Minibinder design against an IS110 family transposase

This site on an IS110 family transposase from Eubacteriales asks a binder to cover nonpolar surface while accommodating the charged and polar groups around it. A largely helical patch containing Ala113, Leu116 and Met121 is bordered by Asp110, Glu112, Asn120 and Lys124, and a loop contributes Tyr26. Burying the nonpolar groups is generally favorable, but polar groups that lose their water need new partners.

Target sequence: MIKENFIYVGIDLHKETHTAVMIDCYNQKLGEITFPNRPADFPKLVTKVKKCNTDGKEVVYGLENAYGYGRALAVWLIDKGYLVKDVNTAISHRQAKHRGAMYRKSDSDDVEAIALATLNMLDKLPNACPNDAY

Starting minibinder, 72 residues: PSDAEIKARLAREFIAKADKIEAQFKSEDDRRLVRSRKAAIERLKGKLSVEKQYRVVLIALDFLEEQLAEAQ

Structure prediction before any mutation:
Amino acid sequence: MIKENFIYVGIDLHKETHTAVMIDCYNQKLGEITFPNRPADFPKLVTKVKKCNTDGKEVVYGLENAYGYGRALAVWLIDKGYLVKDVNTAISHRQAKHRGAMYRKSDSDDVEAIALATLNMLDKLPNACPNDAY
Amino acid sequence: PSDAEIKARLAREFIAKADKIEAQFKSEDDRRLVRSRKAAIERLKGKLSVEKQYRVVLIALDFLEEQLAEAQ
Repeated sequence: MIKENFIYVGIDLHKETHTAVMIDCYNQKLGEITFPNRPADFPKLVTKVKKCNTDGKEVVYGLENAYGYGRALAVWLIDKGYLVKDVNTAISHRQAKHRGAMYRKSDSDDVEAIALATLNMLDKLPNACPNDAY
Repeated sequence: PSDAEIKARLAREFIAKADKIEAQFKSEDDRRLVRSRKAAIERLKGKLSVEKQYRVVLIALDFLEEQLAEAQ
């Protein structure tokens, strides 16, 4: 029920560019965008999400690596008032030990997995906190 | 076992558990939630590292089990 009220945006974060995939609660792909890792280009993401959100649903952004290459985007989205979730902790749920290094290298197909994890764990994911000390 | 063999086993085990969960739902909307996750796991199994596929499968199964518990 509550899951049907959201669009889930998974974002795979890289040094030069970011790629986002938008899905519904049934994992149907609504759109995709790749954009430069520059603040001037970040509005392109929100514009694309709005175009994909024809039903006016709520939006959640799930970010892997929000404390590395994705920090600027995460801060920007939070400052604009968007809901941003940290997907790294989904991986460390039951199976993984807590890791000192939260970074993992990902390939281009990871964005779909990030979006799916955001969808399946919405209620359990912490909000991203890239502005925390350190 | 090879990475491909591990990934095939993970997908197969997920599908088997998901089928049992699907059979327990009364609502077609809930069954659609199961079918969508089966399709997602099949789509992703050849595209992810073993570790990431394991995580994706575990998260999806946990979600489906929680949905079943809420429906009962």

The binder faced the site with helices 2 and 3 and the loop between them. Nothing was measured at the bench: all structures and effects on binding were computed. Each design was made from, and compared with, the best one so far, called the parent sequence. Mutations always refer to the binder.

1. The first design combined D29E and R32E in helix 2 with F63A in helix 3. Asp29 had grazed target Tyr26, Arg32 had packed against it, and Phe63 had rested on target Lys3 and Asn120. Together the mutations made predicted binding much weaker. No reliable bound structure emerged. Removing the aromatic ring or reversing the charge at position 32 could each have contributed.

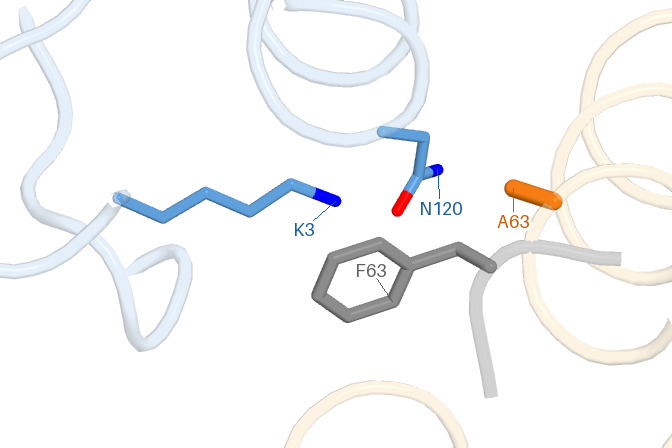
F63A near target Lys3 and Asn120, with the old side chain gray, the new one orange and target residues blue. The close-ups each come from a single predicted structure, whose polar contacts are dashed; some don't hold up in repeat predictions, and the text doesn't count them.

2. D29Q, R32Y and F63L changed the same residues, two beside target Tyr26 and one against target Lys3 and Asn120. The modelled interaction suffered badly, again leaving no dependable pose. Leucine kept position 63 hydrophobic but lacked a flat ring, a possible cause that could not be separated from the other mutations.

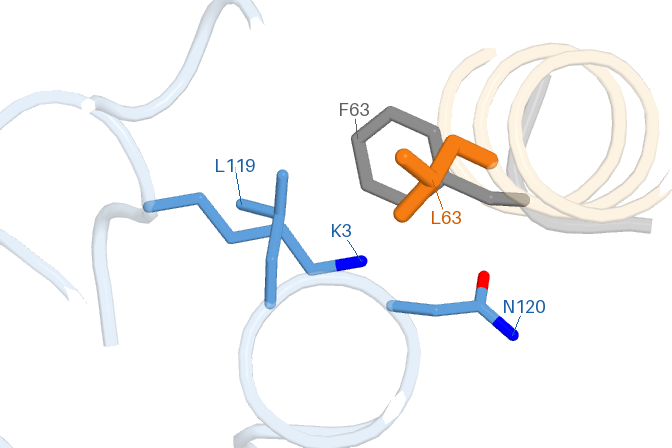
F63L with target Lys3, Leu119 and Asn120.

3. L44Q, K47R and D62L came next. Leu44 had lightly touched target Asp109, Glu112, Ala113 and Leu116, Lys47 had lain against target Asp109, and Asp62 had formed a salt bridge with target Lys124. The variant had far lower predicted affinity than the parent sequence and could not be placed with confidence. A polar amide beside a nonpolar patch and the removal of an ion pair were both plausible costs.

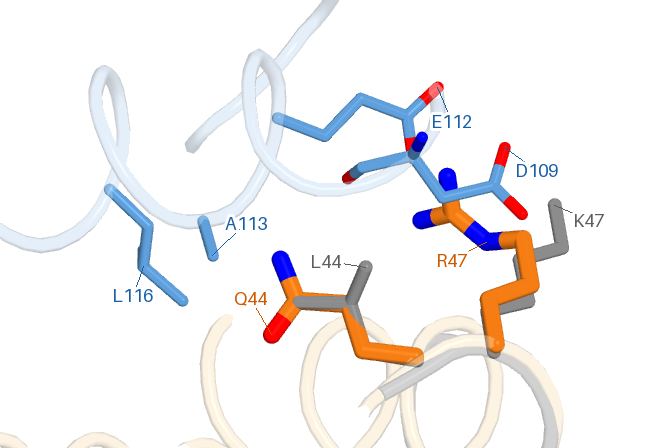
K47R and L44Q laid onto the parent's pose, near target Asp109, Glu112, Ala113 and Leu116.

4. R43K replaced the helix 2 arginine that formed a salt bridge with target Glu112. It made predicted binding stronger. Lys43 kept the bridge, so the contacts did not explain the gain, although the more compact charged group may have fitted better. This design became the parent sequence.

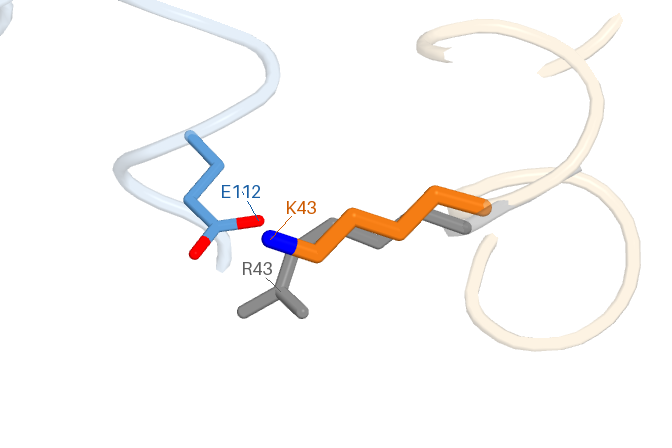
R43K beside target Glu112.

5. L44F put an aromatic ring in helix 2 where leucine had packed against target Ala113. The computed interaction suffered greatly. Phe44 reached target Asp110, Glu112, Ala113 and Leu116, while binder Ala40 lost contact with target Leu116. The ring touched more of the target, but the surrounding interface may not have accommodated it in this sequence.

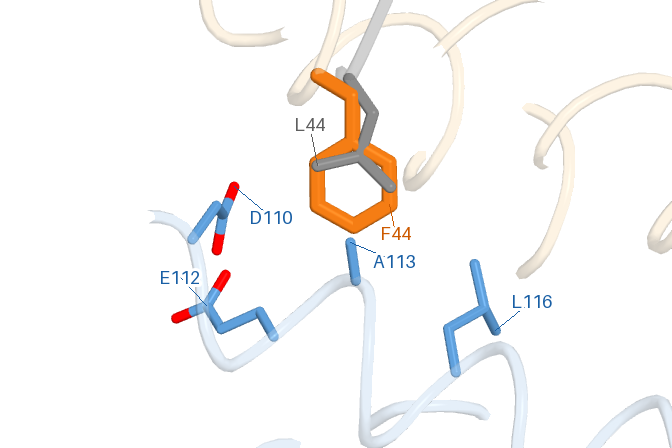
L44F with target Asp110, Glu112, Ala113 and Leu116.

6. E42Q was paired with L44F. Glu42 in helix 2 had no consistent target contact, and Leu44 had sat on target Ala113. Predicted affinity was lower than for the parent sequence. Gln42 stayed clear of the target, and Phe44 met target Glu112 and Ala113. Binder Leu48 moved from target Asp110 to Asp109, and binder Ala40 again left target Leu116. The drop was milder than with L44F alone, perhaps because a negative charge was removed near an acidic surface.

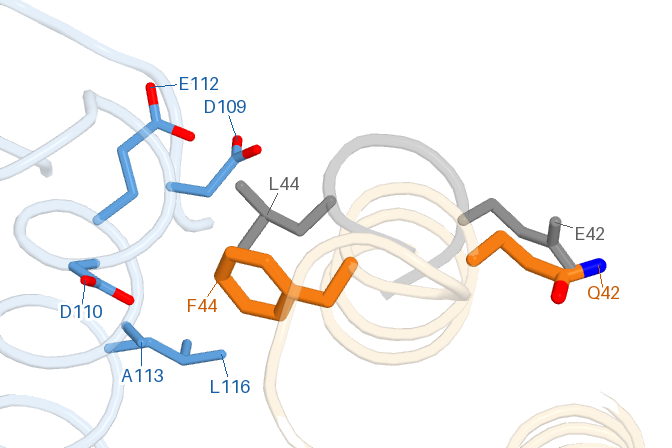
L44F and E42Q, with target Asp109, Asp110, Glu112, Ala113 and Leu116.

7. D29N neutralized the aspartate that brushed target Tyr26. It made essentially no difference to predicted binding. Asn29 touched the ring just as lightly, suggesting that this charge mattered little. A salt bridge appeared between binder Lys47 and target Glu112 without evident benefit, and the parent sequence was retained.

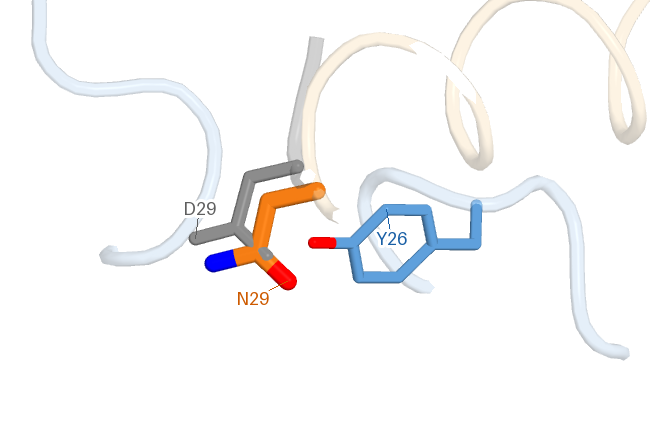
D29N beside target Tyr26.

8. S36A removed the hydroxyl from a helix 2 serine packed against target Tyr26. The modelled interaction suffered severely, and no credible complex was obtained. Serine had shown no hydrogen bond to the target, so its contacts did not account for so large an effect in this parent sequence.

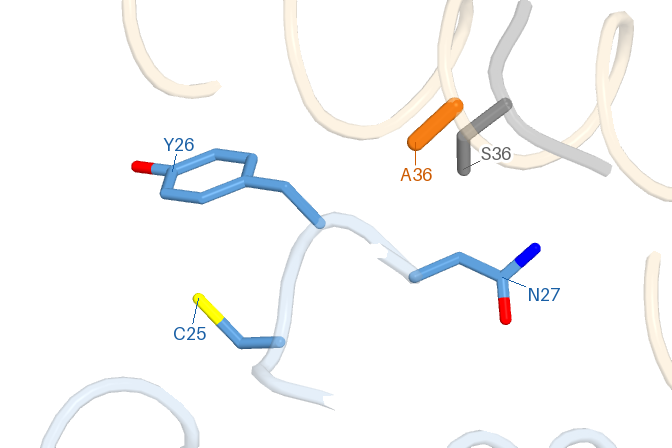
S36A with target Cys25, Tyr26 and Asn27.

9. L44F was combined with V56I in helix 3. Leu44 had packed on target Ala113, and Val56 had only skimmed target Ala113 and Leu116. The variant's predicted affinity was far below the parent's. Ile56 packed against Ala113 and Phe44 covered target Glu112, Ala113 and Leu116, while binder Ala40 lost its Leu116 contact. Extra bulk at 56 did not rescue the phenylalanine here.

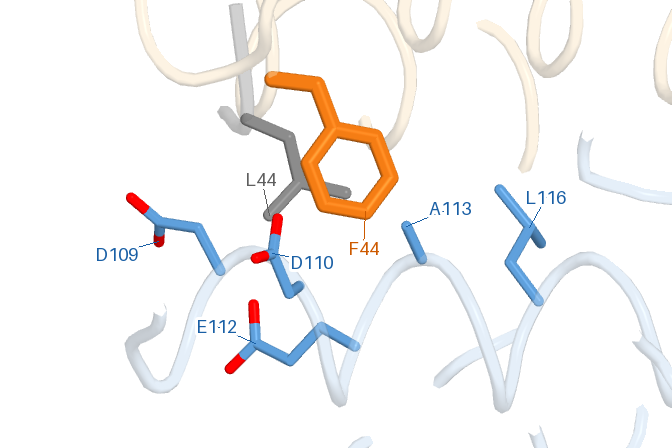
L44F with target Asp109, Asp110, Glu112, Ala113 and Leu116.

10. D62E and F63I altered neighbors in helix 3. In this parent, Asp62 made only marginal contact with target Lys124, while Phe63 lay against target Lys3 and Asn120. The pair made predicted binding much weaker, with no trustworthy pose. Since D62E preserved the charge, suspicion fell on exchanging the ring for a branched side chain, though neither mutation was tested alone.

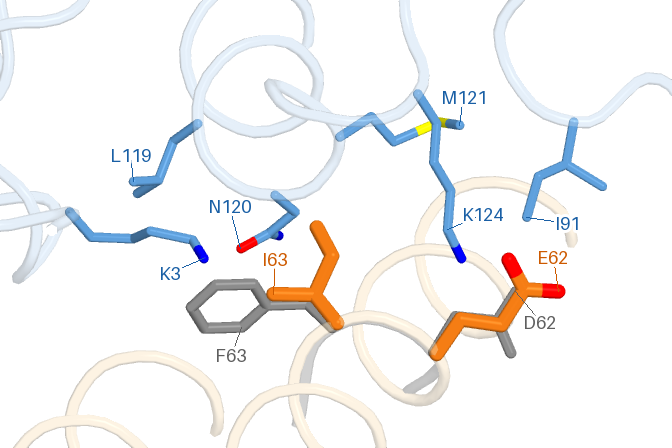
F63I and D62E laid onto the parent's pose, near target Lys3, Asn120 and Lys124.

11. R37Q and L44F were made together in helix 2. Arg37 had hydrogen-bonded to target Asn120 and the backbone of target Cys25, and had packed on target Leu119. Leu44 had contacted target Ala113. The predicted interaction benefited. Gln37 kept only the Asn120 bond, and Phe44 packed on target Glu112, Ala113 and Leu116. Binder Ala40 lost Leu116 here too, so that loss alone could not explain the earlier setbacks. R37Q was the only difference from design 5, and the shorter side chain may have freed the helix to settle around the ring. Both mutations entered the parent sequence.

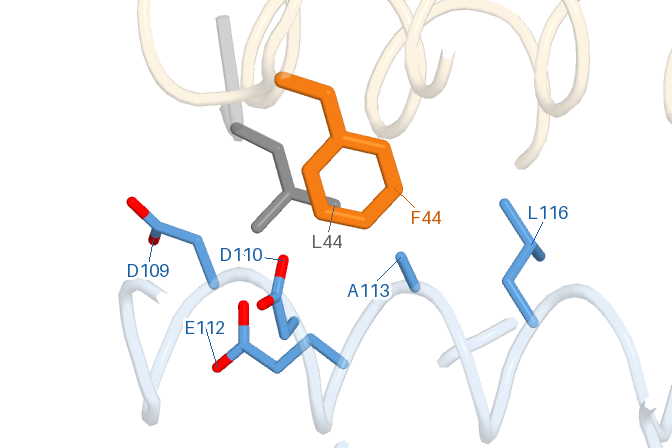
L44F, here accompanied by R37Q, with target Asp110, Glu112, Ala113 and Leu116.

12. This design carried S36A, Q53H and V56I. Ser36 had packed on target Tyr26, Gln53 in helix 3 had no lasting contact, and Val56 had grazed target Ala113 and Leu116. Predicted affinity was higher than for the parent sequence. The pose shifted, with Ala36 against Tyr26, Ile56 against Ala113 and His53 making no steady contact. Binder Asp29 came close to the like-charged target Glu4. S36A and V56I had both appeared in poorer designs, so their effects probably depended on the surrounding sequence and pose. No single mutation could be credited, and all three were carried forward.

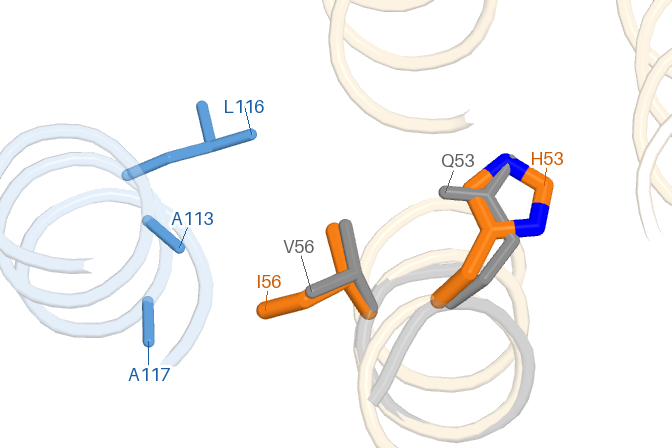
V56I and Q53H near target Ala113, Leu116 and Ala117, with the old binder laid onto the new pose.

13. K43A, L48V and F63L each shortened an interface residue. Lys43 had paired with target Glu112, Leu48 in the loop had packed on target Asp110 and Ala113, and Phe63 had contacted target Lys3 and Asn120. The combination made predicted binding much weaker, and no convincing pose remained. Losing a salt bridge and packing at once was the likely cause, with each mutation's share unknown.

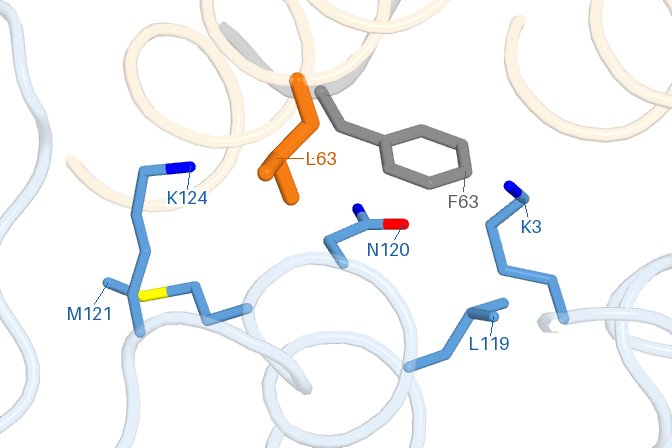
F63L laid onto the parent's pose, near target Lys3, Asn120 and Lys124.

14. R32Q and F44H replaced the arginine against target Tyr26 and the phenylalanine over target Glu112, Ala113 and Leu116. The computed interaction suffered. Gln32 still packed on Tyr26. His44 hydrogen-bonded to target Asp110 and kept Glu112 and Ala113, but left Leu116, which binder Ala40 regained. The new bond may not have repaid the loss of nonpolar cover, though R32Q could also have contributed.

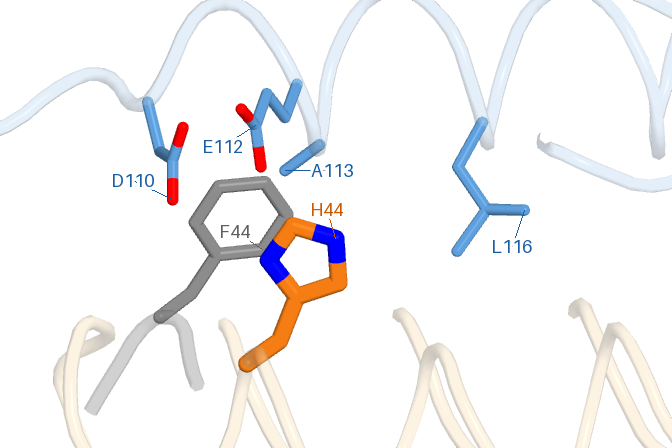
F44H with target Asp110, Glu112, Ala113 and Leu116.

15. E70P changed a residue near the end of helix 3 that had no steady target contact. The variant had far lower predicted affinity than the parent sequence and no reliable pose. Proline cannot donate a backbone hydrogen bond, so it may have distorted the helix carrying binder Phe63 and Glu66.

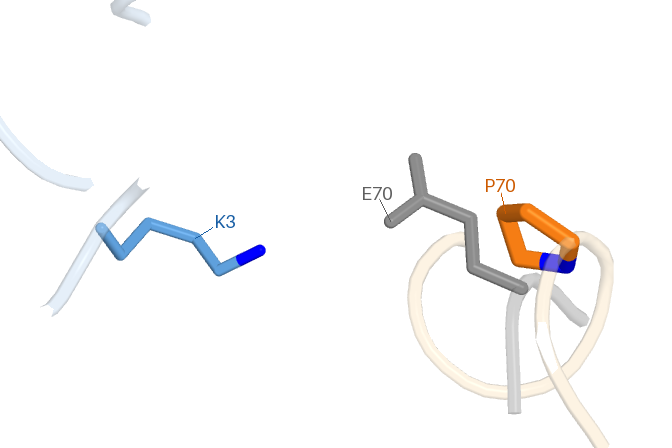
E70P laid onto the parent's pose, with target Lys3.

16. Q37Y and A39E were introduced in helix 2. Gln37 had hydrogen-bonded to target Asn120, while Ala39 had no regular partner. They made predicted binding much weaker, and the binder could not be positioned confidently. A rigid ring may have been unable to reach Asn120 as flexible arginine and glutamine had, but the added charge at 39 was not ruled out.

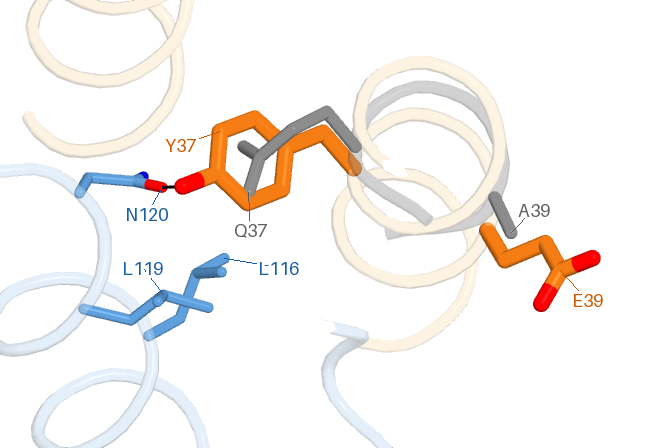
Q37Y and A39E, with target Leu116, Leu119 and Asn120.

17. A36Y and A60Y enlarged an alanine in each helix. Ala36 had packed against target Tyr26, and Ala60 had just reached target Asn120. The modelled interaction suffered heavily, leaving no well-defined complex. One or both tyrosines probably crowded the closely apposed surfaces.

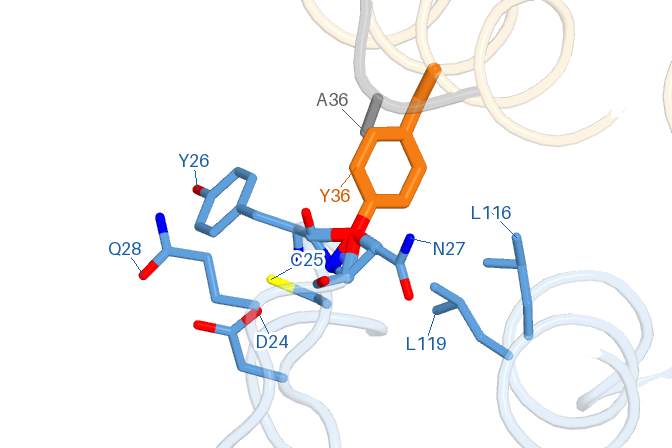
A36Y with target Cys25, Tyr26, Leu116 and Leu119.

18. L33R, K43R and Y54D were combined. Leu33 had packed on target Cys25 and Tyr26, Lys43 had bridged to target Glu112, and Tyr54 in helix 3 had no consistent target contact. Predicted affinity was lower than for the parent sequence. In a shifted pose, Arg33 formed a salt bridge with target Glu4 and kept Tyr26 but lost Cys25, while Arg43 still paired with Glu112. Asp54 made no steady contact. Binder Lys47 gained packing on target Asp109, and binder Ile56 on target Ile91. These gains may have been outweighed by the lost leucine packing or by undoing the previously favorable R43K.

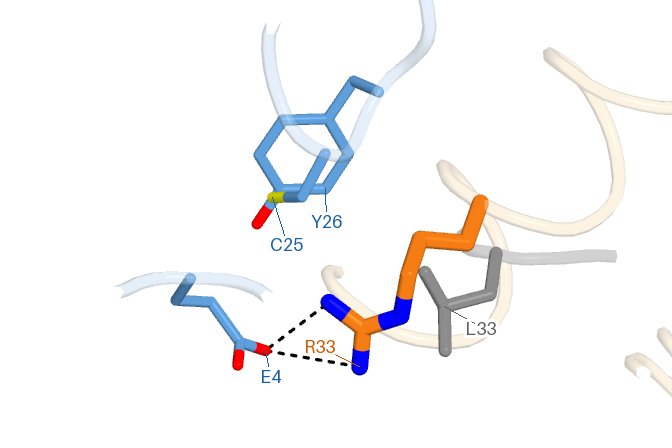
L33R with target Glu4, Cys25 and Tyr26.

The best overall was design 12, which carried S36A, R37Q, R43K, L44F, Q53H and V56I. It had a confidently modelled interface and far stronger predicted binding than the starting design.

Final sequence: PSDAEIKARLAREFIAKADKIEAQFKSEDDRRLVRAQKAAIEKFKGKLSVEKHYRIVLIALDFLEEQLAEAQ

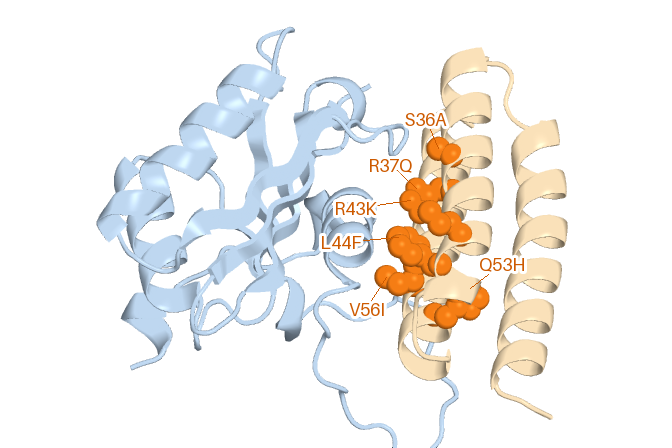
The final complex, with the target pale blue, the binder pale orange and side chains that differ from the start as orange spheres.

Overall, the predictions favored nonpolar cover of target Ala113 by binder Phe44, Leu48 and Ile56, with Phe44 helping only once Gln37 was present to pair with target Asn120. At target Tyr26, they favored Arg32, Leu33 and a small residue at 36, although the choice of serine or alanine depended on context. Binder Ile59 covered target Asn120 and Met121, and Phe63 lay against target Lys3 and Asn120. Every design that replaced Phe63 lost its pose, though always alongside other mutations.

Around the edge, the favored design matched binder Lys43 to target Glu112, with lysine preferred over arginine. Binder Lys52 paired with target Asp110, Glu66 with target Lys124, and Arg55 with the backbone of target Ala90. The predictions argued against proline in helix 3 and, less conclusively, against polar residues at 44 or tyrosine at 36, 37 or 60. They also favored judging mutations in combination, since a new contact alone did not ensure a better design.